Target, the twitching motility protein PilT from Paenibacillus: MIGTVVTLSRFLLDTNVCIYCLDGNPKIINYLGDIIRNPHNELILSVITEAELFSSTKVYNNPSLKAEISSFIDSTDEVKEITREIACTAGEIRAYFHQNLGKKIKLPDALIAATAIHLKATLVSNNDRDFTDALSRYETVYYNPVK

Starting antibody Fv: VH: QVQLQESGPGLVAPSQSLSITCTVSGFFSDLGLINWVRQPPGKGLEWLGMIYSDGSTYYNSALKSRLSISKDNSKSQVFLKMNSLHTDDTARYYCARQQLFRLQYWGQGTTVTVSS VL: DIVLTQSPASLSASVGETVTITCRASGNLGGVVAWYQQKQGKSPQLLVYYADRLADGVPSRFSGSGSGTQYSLKINSLQPDDFGSYYCQHQYDEVTFGGGTKLEIK

Antibody residues carry H: (heavy) or L: (light), target residues have no prefix, and numbering is sequential along each chain. The site was mostly helical. CDR-H3 met hydrophobic residues including Leu32, Ile36 and Phe72, with Glu68 and Ser71 alongside. CDR-H2 covered Asp23 to Pro26, while the light chain reached Arg37 and Asp74 to Asp77. All structures and outcomes here were computed, not measured.

## Round 1: L:Tyr92

Changing L:tyrosine 92 to asparagine left predicted binding about the same. In CDR-L3, a ring resting against Arg37 gave way to an amide hydrogen-bonded to it, perhaps an even trade. The starting sequence remained the working design.

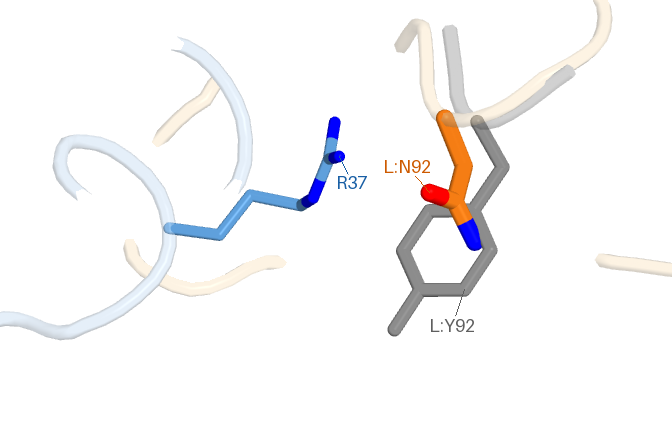
L:tyrosine 92 to asparagine beside Arg37, with the old side chain gray, the new one orange and the target blue. Each close-up shows one of several predicted models, with close polar atoms joined by dashes; only those that persist from model to model count as bonds in the text.

## Round 2: H:Tyr52 and L:His90

Substituting H:tyrosine 52 to valine and L:histidine 90 to glutamine made a far poorer predicted binder, and neither was kept. The CDR-H2 tyrosine had lain against Pro26, which the short valine hardly reached. In CDR-L3, glutamine lost the histidine's faint contact with Arg37. Their separate effects were unresolved.

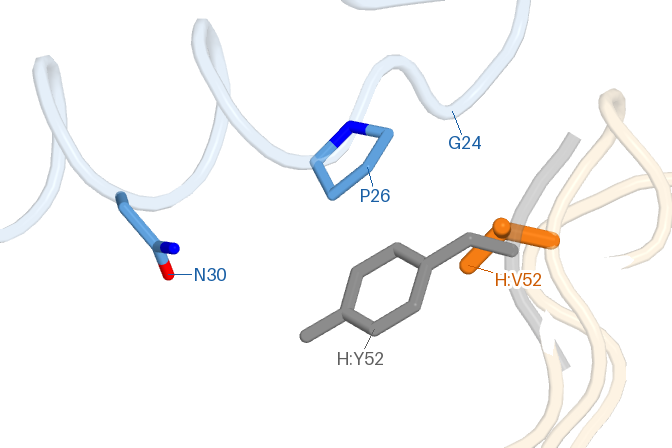
H:tyrosine 52 to valine, with Gly24, Pro26 and Asn30.

## Round 3: H:Ser53

The modelled interaction got stronger on changing H:serine 53 to asparagine. This CDR-H2 residue kept a hydrogen bond to the Asp23 backbone and a main-chain bond with Gly24. It gave up serine's side-chain bond to Gly24, but its packing spread to Asp23 and Asn25. The larger polar group probably fitted this turn more fully, and it entered the working design.

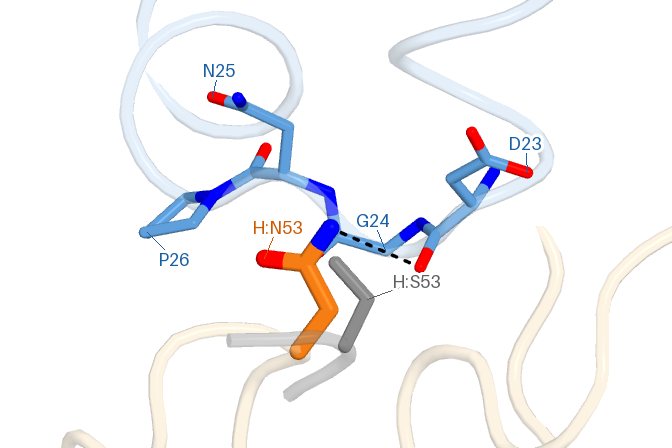
H:serine 53 to asparagine, with Asp23, Gly24, Asn25 and Pro26.

## Round 4: H:Gln99

In CDR-H3, H:glutamine 99 to threonine came out behind in the prediction and was dropped. Glutamine had leaned on Ser71 and Phe72, hydrogen-bonding to Ser71 and the backbones of Glu68 and Phe72. Threonine only grazed Ser71, apparently too short to span the gap to this helix.

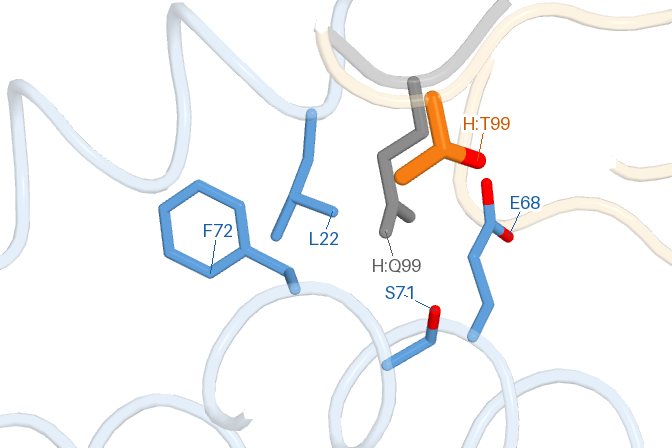
H:glutamine 99 to threonine, with Leu22, Glu68, Ser71 and Phe72.

## Round 5: H:Gln99

At the same position, H:glutamine 99 to leucine was predicted to boost binding and was carried forward. Leucine made none of glutamine's hydrogen bonds but preserved the packing against Ser71 and Phe72, while H:Tyr105 gained contact with Glu68. Filling this space seemed to matter more than bonding within it. A buried amide must shed its water, a cost that leucine largely avoids.

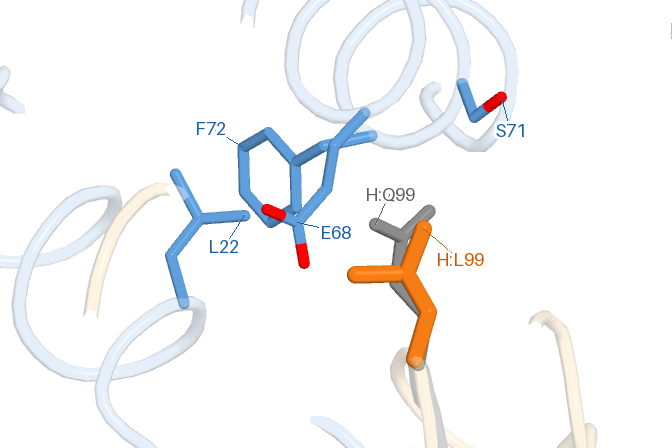
H:glutamine 99 to leucine, with Leu22, Glu68, Ser71 and Phe72.

## Round 6: H:Phe27

Changing H:phenylalanine 27 to valine was expected to hurt, so phenylalanine stayed. Its ring in CDR-H1 had rested on Glu68, whereas valine merely brushed Lys58 and Leu65. Even a charged residue offers carbon atoms to pack against, and valine probably lacked the reach to use them.

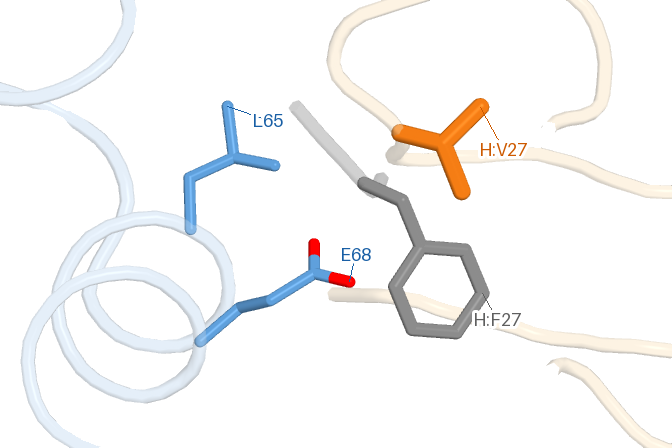
H:phenylalanine 27 to valine, near Leu65 and Glu68.

## Round 7: H:Leu99

With H:leucine 99 to proline, the modelled interaction got weaker, and leucine was retained. Proline lost the packing on Ser71 and Phe72 and found no stable contact of its own. Nearby, H:Arg102 lost its bond to the Ser71 backbone, suggesting that proline's constrained ring also altered the loop.

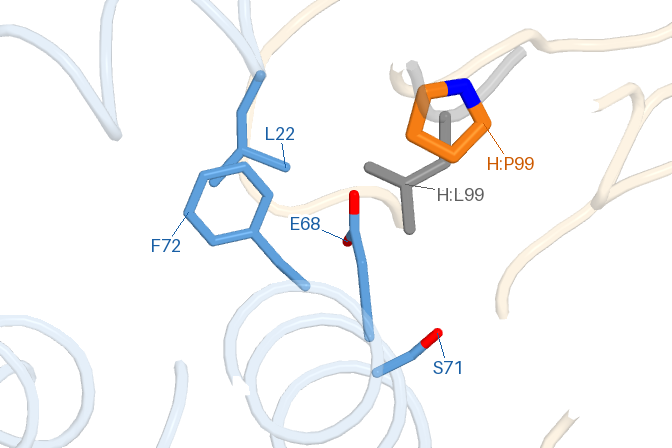
H:leucine 99 to proline, with Leu22, Glu68, Ser71 and Phe72.

## Round 8: H:Tyr52

The substitution of H:tyrosine 52 to leucine was predicted to diminish binding sharply and was discarded. Tyrosine by now covered both Pro26 and Ile29, but leucine held only Pro26. Aromatic faces pair well with proline rings, so a hydrophobic side chain alone was probably insufficient, a reading consistent with the valine in round 2.

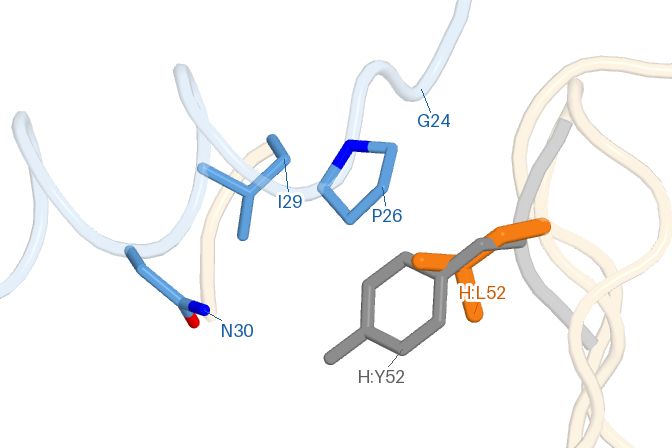
H:tyrosine 52 to leucine, with Gly24, Pro26, Ile29 and Asn30.

## Round 9: L:Tyr92

Changing L:tyrosine 92 to aspartate gave a poorer predicted binder, leaving the working design as it was. Tyrosine's packing against Arg37 dwindled to a marginal touch, and no salt bridge formed despite the opposite charges. Aspartate may have paid for sitting near the interface without gaining a partner.

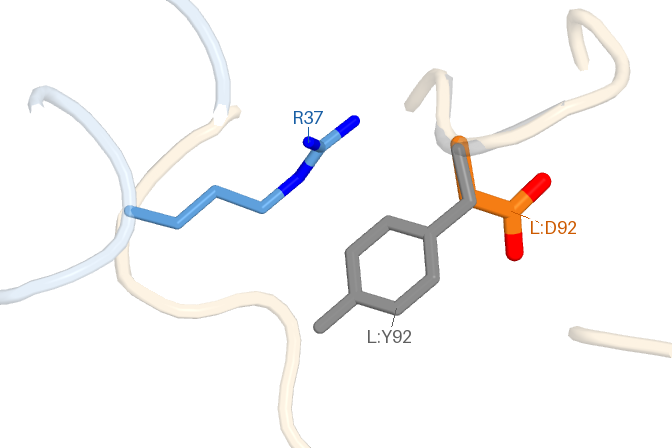
L:tyrosine 92 to aspartate, beside Arg37.

## Round 10: H:Gly26

In CDR-H1, H:glycine 26 to glutamate came out about level in the prediction and was not adopted. Glycine had only skimmed Asn62, Ser64 and Leu65, while glutamate lay against Asn62 and hydrogen-bonded to it. However, H:Phe27 lost its packing on Glu68 and H:Phe28 exchanged contacts, possibly cancelling the gain.

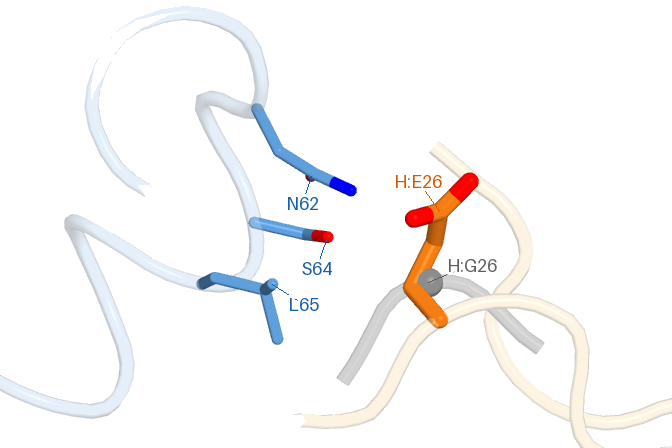
H:glycine 26 to glutamate, with Asn62, Ser64 and Leu65.

## Round 11: L:Tyr92

Predicted binding hardly moved with L:tyrosine 92 to glutamine, and tyrosine stayed. Like aspartate, glutamine kept little of the ring's contact with Arg37. Since both neutral amides were tolerated, the setback in round 9 more likely came from aspartate's charge than from removing the ring.

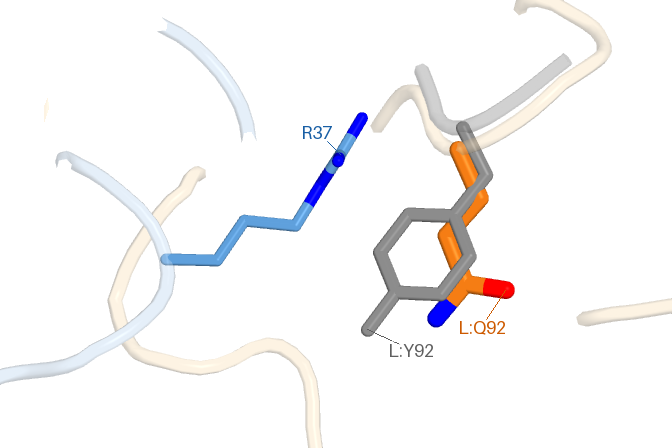
L:tyrosine 92 to glutamine, beside Arg37.

## Round 12: H:Asp54 and H:Arg97

Together, H:aspartate 54 to valine and H:arginine 97 to serine came out far behind in the prediction, and both were dropped. In CDR-H2, valine touched Pro26 as aspartate had. In CDR-H3, serine lost arginine's salt bridge with Glu68 and its hydrogen bond to the Leu22 backbone. H:Phe27 and H:Tyr105 also lost their hold on Glu68. Removing arginine was the likelier cause, though it was never tested alone.

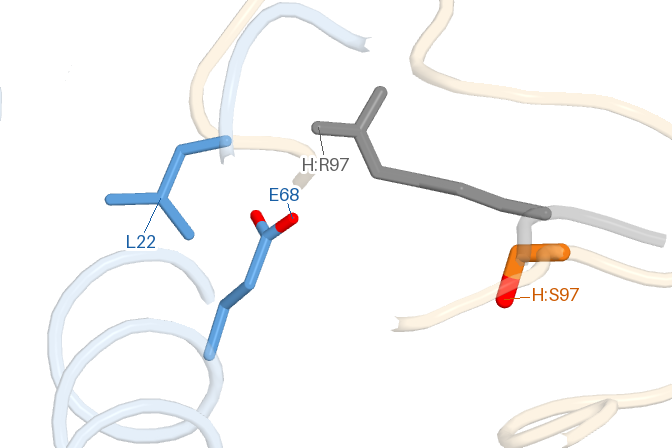
H:arginine 97 to serine, with Leu22 and Glu68.

## Round 13: H:Tyr58 and H:Phe101

Combining H:tyrosine 58 to threonine with H:phenylalanine 101 to leucine produced a better predicted binder, which became the working design. Neither residue at H:58, in CDR-H2, made lasting target contact. In CDR-H3, leucine kept phenylalanine's packing on Gly33 and Ile36 but released Ile29, which H:Leu33 now touched. H:Ser29 also gained a hydrogen bond to the Leu22 backbone. The loops may have settled more comfortably, but neither substitution could be credited separately.

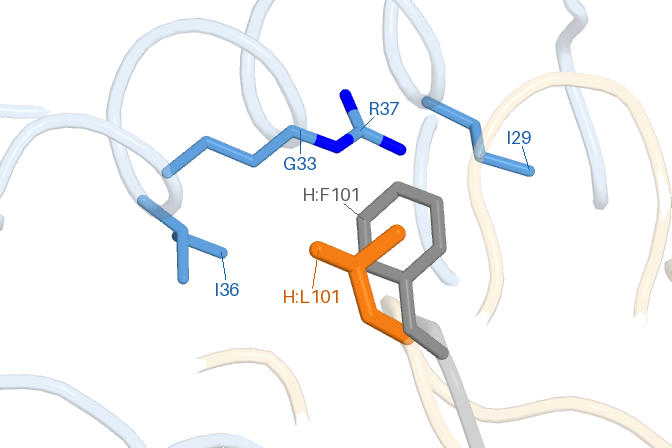
H:phenylalanine 101 to leucine, with Ile29, Gly33, Ile36 and Arg37.

## Round 14: H:Ser29 and H:Leu99

Changing H:serine 29 to aspartate and H:leucine 99 to tyrosine made the modelled interaction much weaker, so neither was kept. In CDR-H1, aspartate lost serine's bond to Leu22 and put a negative charge beside Asp23. Tyrosine retained leucine's contacts and added Leu22 and Glu68, but H:Leu100 lost Phe72 and H:Arg102 lost its bond to Ser71. Charge repulsion, crowding or both could have been responsible.

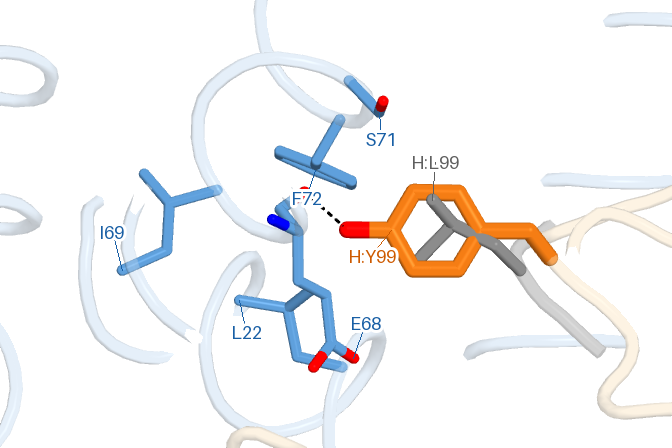
H:leucine 99 to tyrosine, with Leu22, Glu68, Ile69, Ser71 and Phe72.

## Round 15: H:Arg102

The CDR-H3 substitution of H:arginine 102 to tyrosine was expected to hurt binding and was set aside. Arginine had hydrogen-bonded to Ser75 and the Ser71 backbone, while tyrosine scarcely met either. A rigid ring probably could not follow the path of the long, flexible donor.

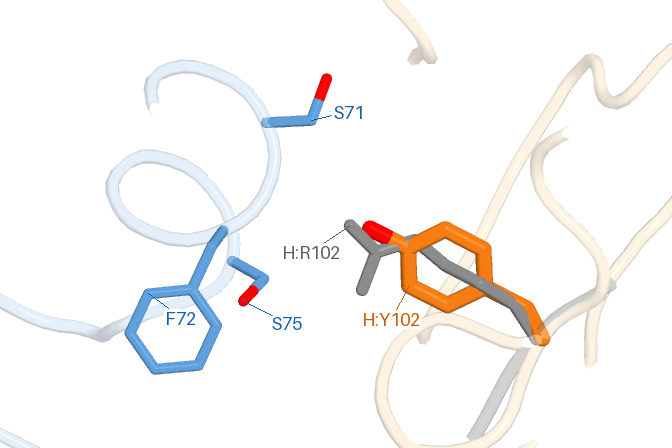
H:arginine 102 to tyrosine, with Ser71, Phe72 and Ser75.

## The resulting design

The best design, from round 13, was a far better predicted binder than the start, with a confidently modelled interface. It carried H:serine 53 to asparagine, H:tyrosine 58 to threonine, H:glutamine 99 to leucine and H:phenylalanine 101 to leucine.

Final sequence: VH: QVQLQESGPGLVAPSQSLSITCTVSGFFSDLGLINWVRQPPGKGLEWLGMIYNDGSTTYNSALKSRLSISKDNSKSQVFLKMNSLHTDDTARYYCARQLLLRLQYWGQGTTVTVSS VL: DIVLTQSPASLSASVGETVTITCRASGNLGGVVAWYQQKQGKSPQLLVYYADRLADGVPSRFSGSGSGTQYSLKINSLQPDDFGSYYCQHQYDEVTFGGGTKLEIK

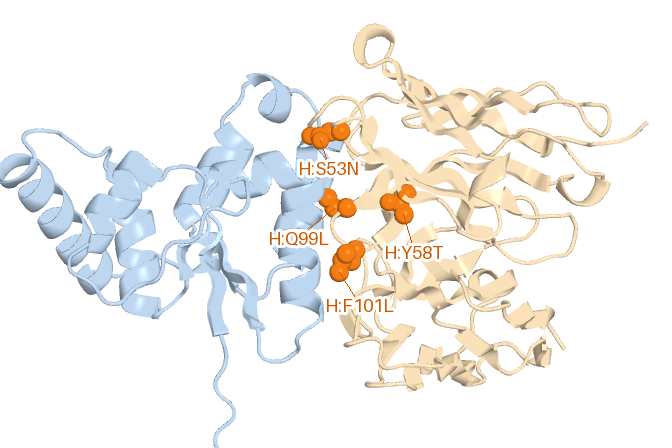
The final complex, with PilT pale blue, the antibody pale orange and the substituted side chains as orange spheres.

Against this target, the predictions favored an aromatic ring at H:52 over Pro26 and Ile29, asparagine at H:53 along the neighboring turn, and leucine at H:99 against Ser71 and Phe72. Leucine at H:101 suited Gly33 and Ile36, at least alongside H:Thr58. Around Glu68, they favored keeping the ring of H:Phe27 and probably the positive charge of H:Arg97, with H:Arg102 donating hydrogen bonds farther along the helix. H:Phe28 and H:Leu100 supplied hydrophobic packing but were never varied.

The predictions disfavored smaller aliphatic residues at H:27 and H:52, threonine or proline at H:99, tyrosine at H:102, and aspartate at L:92, where neutral amides were tolerated. They also argued against combining an acid beside Asp23 with a bulky ring at H:99. Overall, a close fit appeared to count for more than simply adding hydrogen bonds.